Interviewer: The target is a ferritin-like domain-containing protein from Nitrospirota.

Target sequence: MPELNAVQGLLQGLLIEERQLSSAYTAYLPLLHPPVLREKIRGWVGEGWKHIEALEKEIEKRGAVAGRSAAPAPTDPASDETHDLLDFFFQKEERLYYSYQEALKRTEAEDLRSLLFRHLEEQKGHIAGIQNLYAEFLYY

Starting minibinder: MSEEDRRIADEIVEILLERYKKKGLEDASVRYDPELDIFIIITKKDGKERIQPLNREQLKEALEMLKKGGSLKEFARLNRRR

Backbone model:
């Protein structure tokens, strides 16, 4: 079915972005100051792992191999300063939120829509959380 | 976004540019994200872009702080106590 092929593409794209965000947190979370910032974000990393697992299962359930699509080269933050790291995470979270929003618009299956919506709402929560970190720890 | 939101955002940008251009600020703008209903202050200094995302309430508070002669640094410090 044409919808099945299109849904596979959407799920693979979401998986790539989730993995890239997870990798960004893993690489750069230890560089955040003060340590309380790391603790506030660490829960979101755990949620990201659950999103990755769920996307992999949905892709495999539809007869494809998760993660076999070519991925864009990873990006890096402007520096390891906390403000630049937060900008980096925020931009990736925002991008992922919009990718989920787009996938929802193109998905008709009710169970898949429910999964995508739950992920979308959790990403929205991460974005709100980062906004609060700016207010607590940064300026300009 | 509403006309009021645009006016608030434009006024923030005007204040930032007027006050900080001699201190190295090259550009400032505000982007509105309608899906998330947030405002992102974007500044460029020394070739580097930085952002400050705000909800509408925070945007209004930021403008009021700037109008009193305060800075966004001062705004962030005050929010830290909340």
């Amino acid at each position: 079915m044409p919808e099945l092929n299109a849904v596979q593409g959407l799920l693979q794209g979401l998986l790539i972005e989730e993995r890239q965000l997870s990798s960004a947190y893993t690489a750069y979370l230890p560089l955040l100051h003060p340590p309380v910032l790391r603790e506030k974000i660490r829960g979101w990393v755990g949620e990201g792992w659950k999103h990755i697992e769920a996307l992999e299962k949905e892709i495999e359930k539809r007869g494809a191999v998760a993660g076999r699509s070519a991925a864009p080269a990873p990006t890096d933050p402007a520096s390891d300063e906390t403000h630049d790291l937060l900008d980096f995470f925020f931009q990736k979270e925002e991008r992922l939120y919009y990718s989920y929003q787009e996938a929802l618009k193109r998905t008709e299956a009710e169970d898949l829509r429910s999964l995508l919506f739950r992920h979308l709402e959790e990403q929205k929560g991460h974005i709100a959380g980062i906004q609060n970190l700016y207010a607590e720890f940064l300026y300009y | 976004m509403s006309e009021e939101d645009r006016r608030i955002a434009d006024e923030i940008v005007e204040i930032l540019l007027e006050r900080y251009k001699k201190k190295g600020l090259e550009d400032a703008s505000v982007r509105y994200d309608p899906e998330l209903d947030i405002f992102i202050i974007i500044t460029k200094k020394d070739g580097k872009e930085r952002i400050q995302p705000l909800n509408r309430e925070q945007l209004k508070e930021a403008l009021e702080m700037l109008k009193k002669g305060g800075s966004l640094k001062e705004f962030a410090r005050l929010n830290r106590r909340r």

Designer: Every structure and binding outcome here is a computer prediction, not a measurement.

Interviewer: The first candidate makes the binder substitutions I40->V/L72->F. I40 rests against the target's F90, and L72 against its Y140. What happens?

Designer: It is predicted to bind better and becomes the best design so far. V40 has no lasting contact, while F72 stays on Y140. Pairing aromatic rings may help, but neither substitution is tested alone.

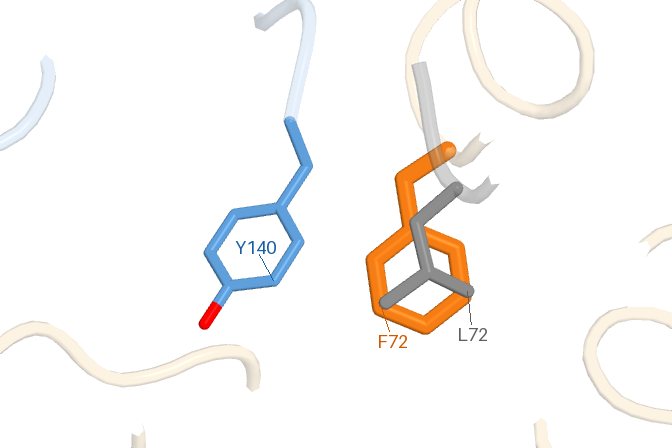
L72->F beside target Y140, with the old side chain gray, the new one orange and target residues blue. Dashes in these pictures mark polar contacts in a single prediction; only those that persist from model to model count as bonds in the text.

Interviewer: Next is L36->Y/P53->T. L36 lies against the target's Y97 and I127, and P53 against its F90, Q131 and Y134.

Designer: That ranks far lower, with no reliable placement on the target. Both substitutions bring hydroxyls to largely nonpolar patches, which may be costly.

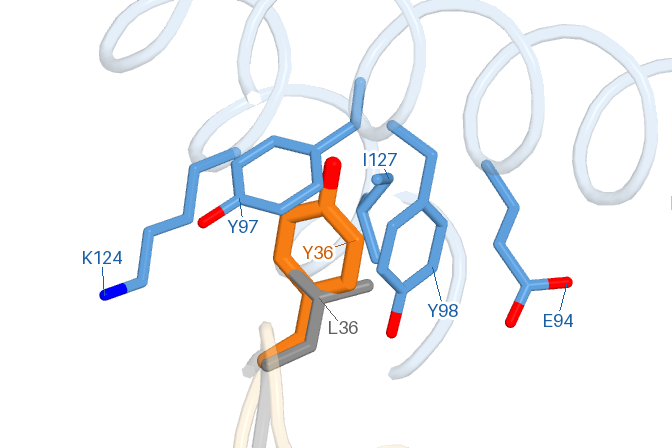
L36->Y overlaid on the earlier pose, near target Y97, Y98 and I127.

Interviewer: And Q58->I/R80->N? Q58 grazes the target's Q131, N132 and A135, and R80 its E136.

Designer: It scores far below the best design so far, and its position is uncertain. Such faint contacts don't explain the drop.

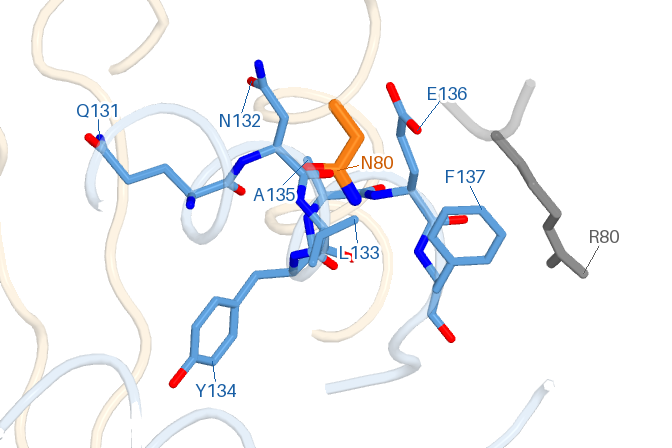
R80->N overlaid on the earlier pose, near target A135, E136 and F137.

Interviewer: Take I38->V/I51->V/Q52->E/R80->K. On the target, I38 meets F90 and Q131, Q52 meets Y134 and Y140, and R80 skims E136. I51 touches D87 and F90, and its backbone hydrogen-bonds to H83 and D87.

Designer: Predicted binding is much worse, without a dependable pose. The shorter valines may leave gaps around F90, and glutamate adds charge near an acidic surface.

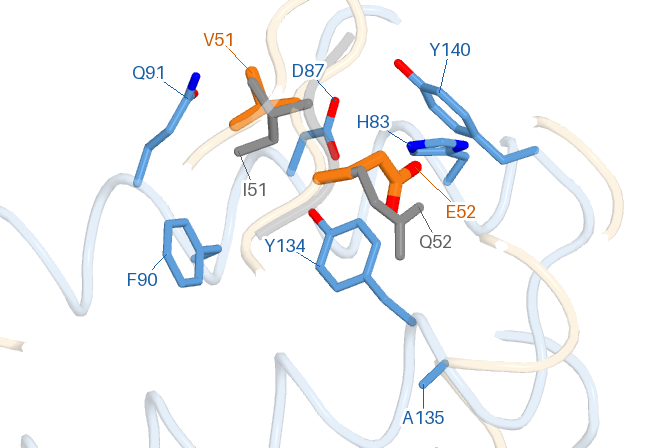
I51->V/Q52->E overlaid on the earlier pose, near target D87, F90 and Y134.

Interviewer: What about P53->M/K73->Q? P53 sits against target F90, Q131 and Y134, while K73 brushes Y139 and Y140.

Designer: It ranks far lower and finds no convincing pose. Both candidates replacing P53 fare badly, so its compact, rigid ring may matter, though each carries another substitution.

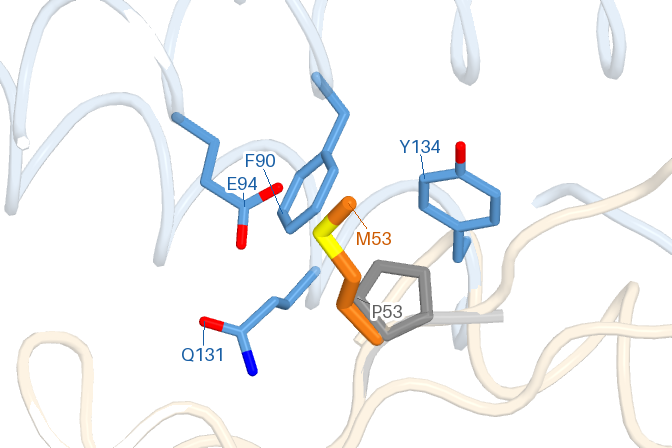
P53->M overlaid on the earlier pose, near target F90, Q131 and Y134.

Interviewer: Now Q58->D/F72->L/A76->N/R80->K. F72 leans on target Y140. The others make glancing contacts: Q58 around Q131, A76 around A135, and R80 with E136.

Designer: This scores below the best design so far. L72 reaches target L138 and Y140, N76 meets A135 and K80 meets E136, while D58 loses touch. Those added contacts leave the decline unexplained.

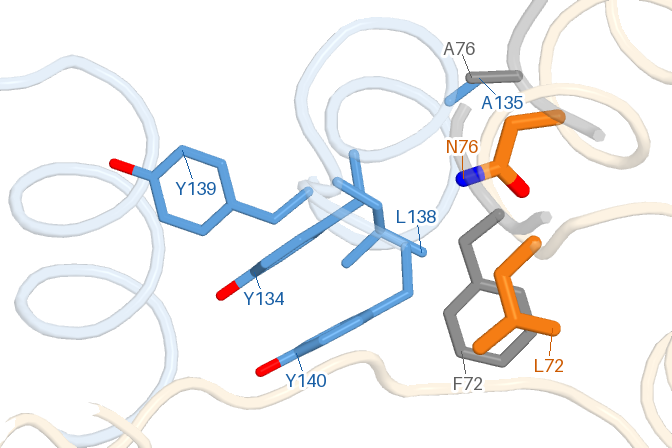
A76->N/F72->L near target A135, L138 and Y140.

Interviewer: How does R50->Q/N55->Q fare? R50 forms salt bridges with target E81 and D84 and lies against H83. N55 just reaches Q131.

Designer: It is predicted to bind far worse, with no trustworthy pose. Neutral glutamine cannot form those salt bridges, a likely cause.

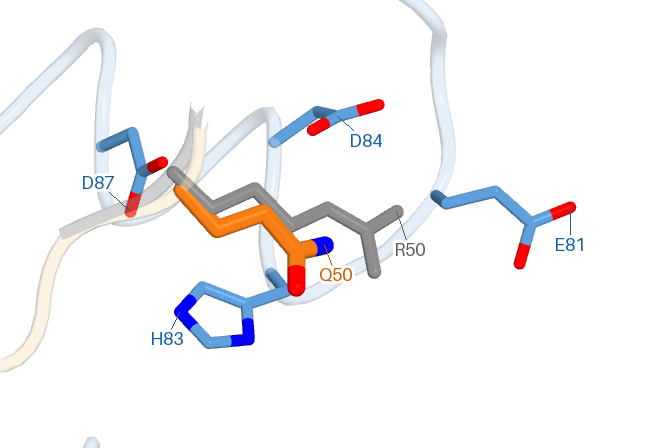
R50->Q near target E81, H83 and D84.

Interviewer: Consider D33->A/I51->L. D33 touches and hydrogen-bonds to target Y98, close to E94. I51 lies against target D87 and F90, with backbone bonds to H83 and D87.

Designer: It ranks far higher and becomes the best design so far. A33 only skims E94 and Y98, while L51 keeps the earlier contacts and adds Q91. Binder L36 gains Y98 and V40 settles against F90, though E35 loses its bond to Q101. Removing repulsion between neighboring acids probably helps, and leucine may fit better too.

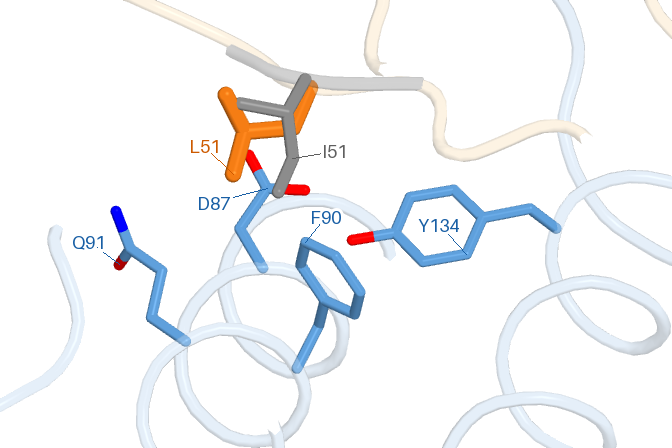
I51->L near target D87, F90 and Q91.

Interviewer: Then F72->M/F75->L? F72 now rests against target Y139 and Y140, and F75 grazes A135.

Designer: That ranks lower. M72 keeps only Y140, L75 has no stable contact, and binder Q58 loses a hydrogen bond to target N132. A flexible chain may cover the tyrosines less well than a ring.

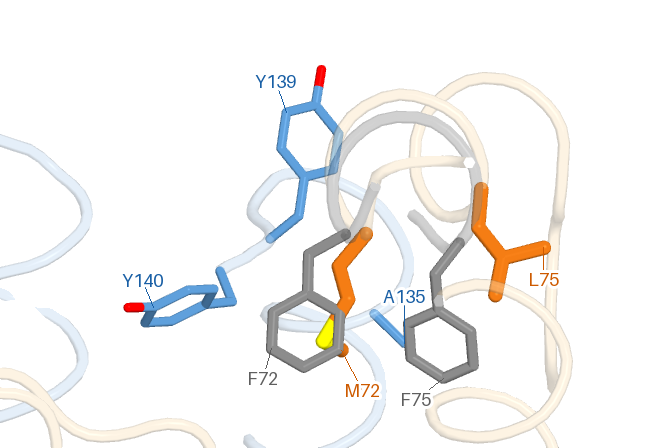
F72->M/F75->L near target A135, Y139 and Y140.

Interviewer: Next, I38->L/V40->A/K48->F/R77->K. I38 and V40 touch target F90, K48 forms a salt bridge with D84, and R77 brushes A135.

Designer: It scores far below the best design so far and cannot be placed reliably. Losing the salt bridge and shrinking the side chain beside F90 are both plausible causes.

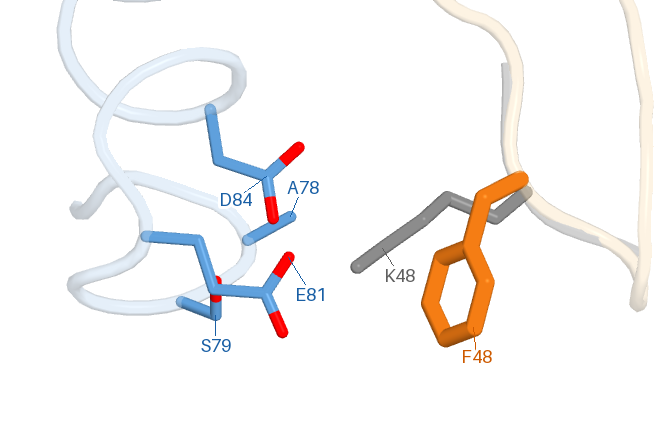
K48->F overlaid on the earlier pose, near target E81 and D84.

Interviewer: And L36->F/Q52->L/Q58->N/A76->S? On the target, L36 meets Y97, Y98 and I127, Q52 meets Y134 and Y140, Q58 hydrogen-bonds to N132, and A76 lightly contacts A135, E136 and L138.

Designer: This is predicted to bind better, making it the best design so far. F36 adds E94 and K124, L52 shifts to H83 and Y139, N58 bonds to Q131, and S76 makes no consistent contact. Binder E35 gains hydrogen bonds to Y98 and K124, while F72 leaves Y140. The broad ring at 36 may fill its patch better, but the credit can't be divided.

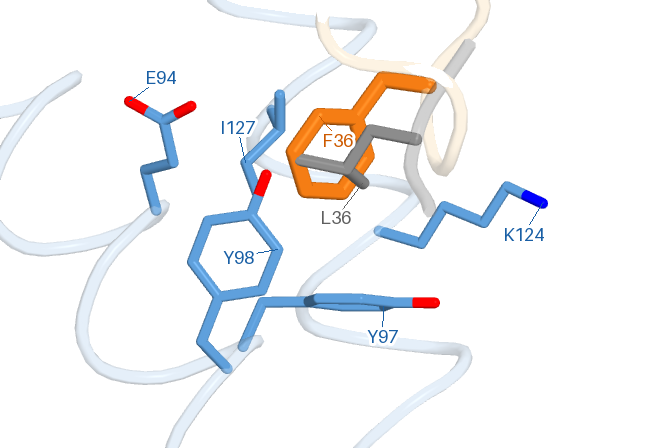
L36->F among target E94, Y97, Y98, K124 and I127.

Interviewer: What of F36->I/R50->N/N58->L/E61->I? F36 covers the target's Y97 patch, R50 pairs with its E81 and D84, N58 bonds to Q131, and E61 grazes Y140.

Designer: It ranks much lower, and the pose is unresolved. The ring, the salt bridges and a hydrogen-bonding amide all go, and any could matter.

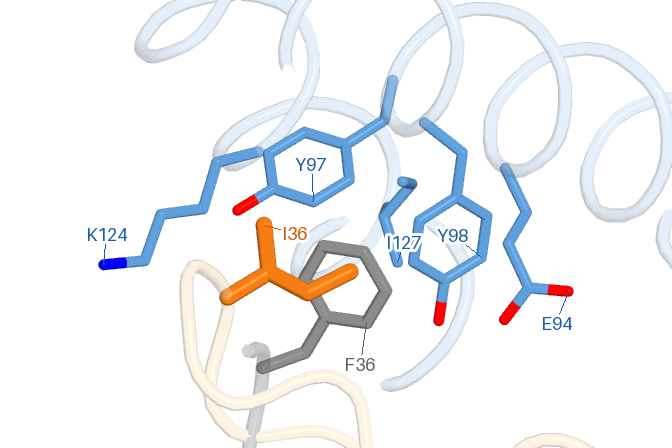
F36->I near target Y97, Y98 and I127.

Interviewer: Now I38->L/L54->M, where I38 touches target Q131 and L54 touches Y139.

Designer: It scores about level, so the best design so far stays. L38 adds F90 and M54 keeps Y139, while binder K73 loses a backbone bond to L138. Both positions seem to tolerate these similar nonpolar side chains.

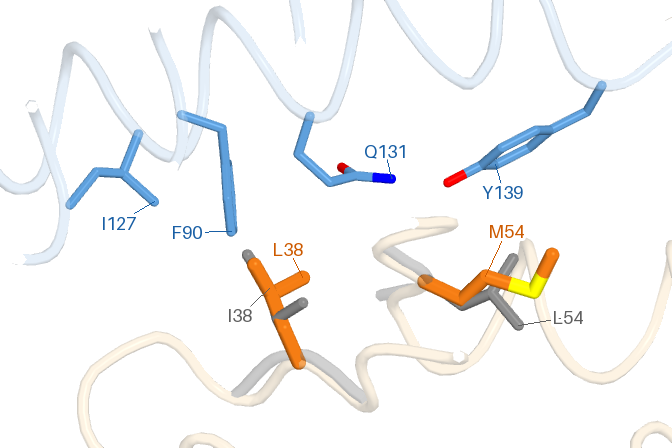
I38->L/L54->M near target F90, Q131 and Y139.

Interviewer: Take L51->Y/E61->V/K73->R/E74->R. L51 lies against target D87, F90 and Q91, and E61 skims Y140. K73 makes backbone bonds with L138 and Y139, and E74 hydrogen-bonds to H83.

Designer: Predicted binding is worse. Y51 bonds to Q91 but loses F90, and V61 loses touch. R73 keeps only the Y139 bond, and R74 gives up H83. Tyrosine may be too bulky at 51, though the losses at 73 and 74 could also be responsible.

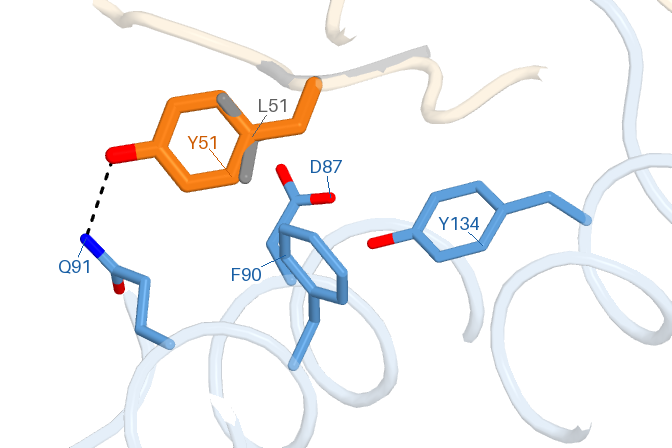
L51->Y near target D87, F90 and Q91.

Interviewer: And E35->A/N55->D/K73->R/E74->A? E35 hydrogen-bonds to target Y98 and K124, N55 to Q131, and E74 to H83. K73 holds the backbone of L138 and Y139.

Designer: It ranks far lower. R73 preserves its contacts, but A35 loses Y98, D55 hardly reaches Q131, and A74 trades H83 for L138. Binder P53 and N58 also lose their bonds to Q131. The thinned hydrogen-bond network is the likely cost.

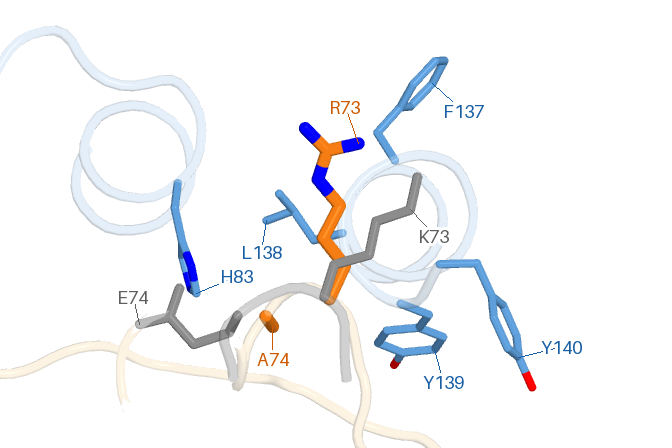
K73->R/E74->A near target H83, L138 and Y139.

Interviewer: How about K73->A/F75->L? Besides its backbone bonds, K73 rests against target L138 and Y140. F75 has no lasting target contact.

Designer: That scores far below the best design so far. A73 only brushes L138, the backbone bonds vanish, and L75 stays out of contact. A long side chain at 73 may steady this loop, or F75 may support the binder's fold, since both candidates with L75 rank lower.

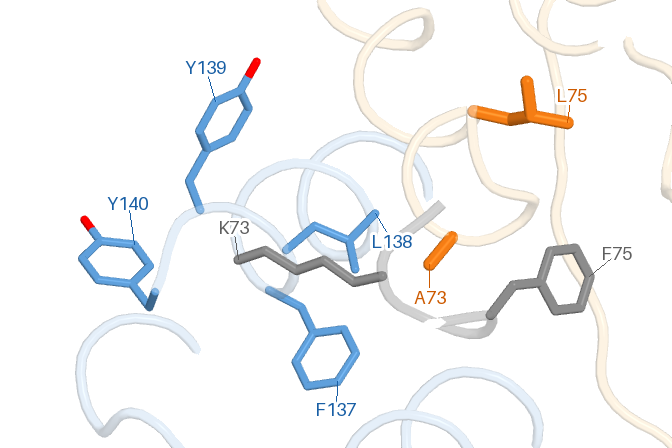
K73->A/F75->L near target L138, Y139 and Y140.

Interviewer: Next is F36->M/R50->H/E61->D/F72->Y. F36 sits in the target's Y97 patch, R50 pairs with E81 and D84, E61 grazes Y140, and F72 touches Y139.

Designer: It is predicted to bind far worse, with no settled pose. Mostly neutral histidine is probably a poor stand-in for arginine. Every candidate replacing R50 loses its pose, though none changes it alone.

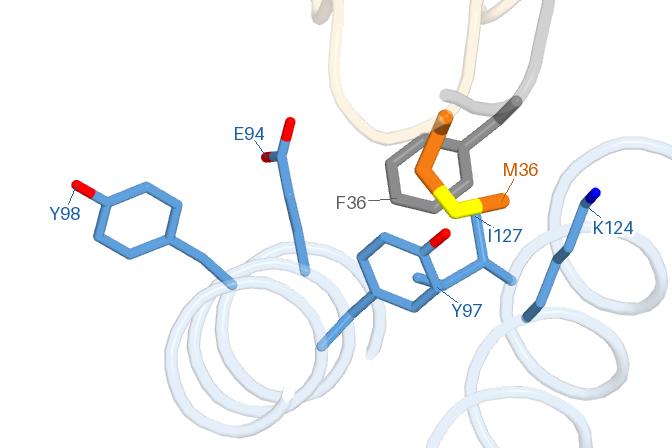
F36->M near target Y97, Y98 and I127.

Interviewer: What about I38->M/S71->M/F72->L/E74->L? On the target, I38 touches Q131, S71 skims Y139, F72 rests against Y139, and E74 bonds to H83.

Designer: It ranks lower. M38 adds F90, M71 loses touch, L72 moves to Y140, and L74 leaves H83 for L138 and Y139. The new nonpolar contacts apparently don't make up for those surrendered.

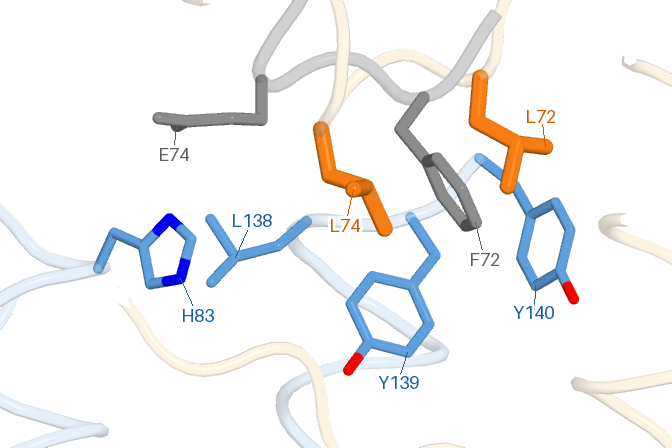
E74->L/F72->L near target H83, L138, Y139 and Y140.

Interviewer: And V40->I/F72->L, restoring the starting residues? V40 touches target F90, and F72 touches Y139.

Designer: This scores far below the best design so far. I40 keeps F90, but L72 has no steady partner, and binder N55 and M65 lose target Q131 and Y140, respectively. That points toward the ring at 72 mattering, without isolating it.

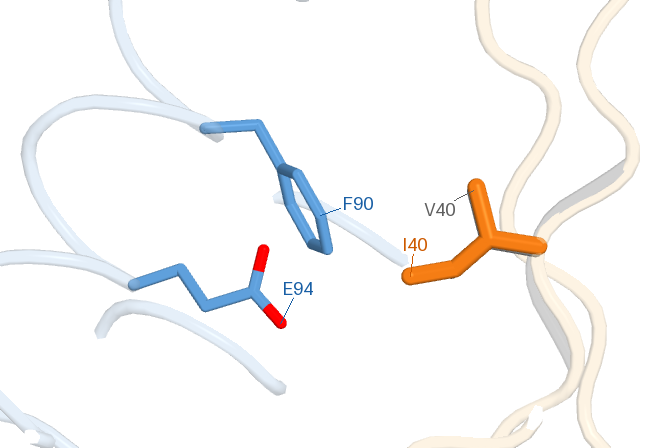
V40->I near target F90 and E94.

Interviewer: Which design is best overall?

Designer: The one carrying D33->A/L36->F/I40->V/I51->L/Q52->L/Q58->N/L72->F/A76->S. It is predicted to bind far better than the start, with a confidently modelled interface.

Final sequence: MSEEDRRIADEIVEILLERYKKKGLEDASVRYAPEFDIFVIITKKDGKERLLPLNRENLKEALEMLKKGGSFKEFSRLNRRR

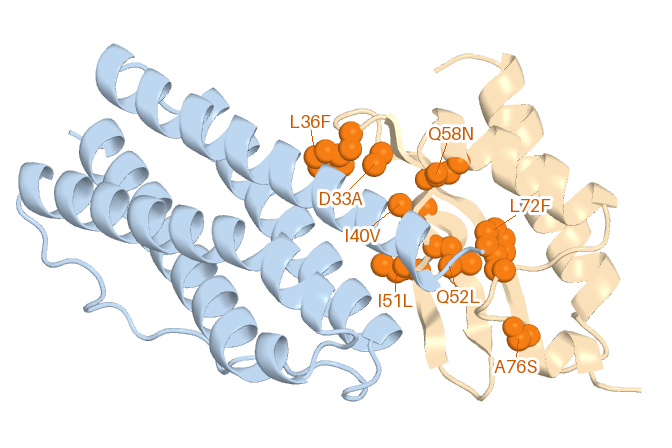
The final complex, with the target pale blue, the binder pale orange and side chains that differ from the start as orange spheres.

Interviewer: What does this target want from a binder?

Designer: The predictions favor nonpolar side chains against its aromatic residues: binder F36 by target Y97 and Y98, V40, L51 and P53 around F90, and L52, L54 and F72 against Y139. They favor positive charge at binder R31, facing target E94, and at K48 and R50, facing the acidic E81 and D84 patch. Hydrogen bonds complete the interface, from binder E35 to target Y98, N55 and N58 to Q131, and E74 to H83. Binder L51 and K73 also bond through their backbones, and a long side chain seems preferable at 73.

Since substitutions always come in groups, these preferences are inferences. The predictions argue against an acid at binder position 33, removing the charge at 48 or 50, replacing P53 or either phenylalanine at 36 and 72, and stripping away the side chains that hydrogen-bond to the target's Q131 and H83.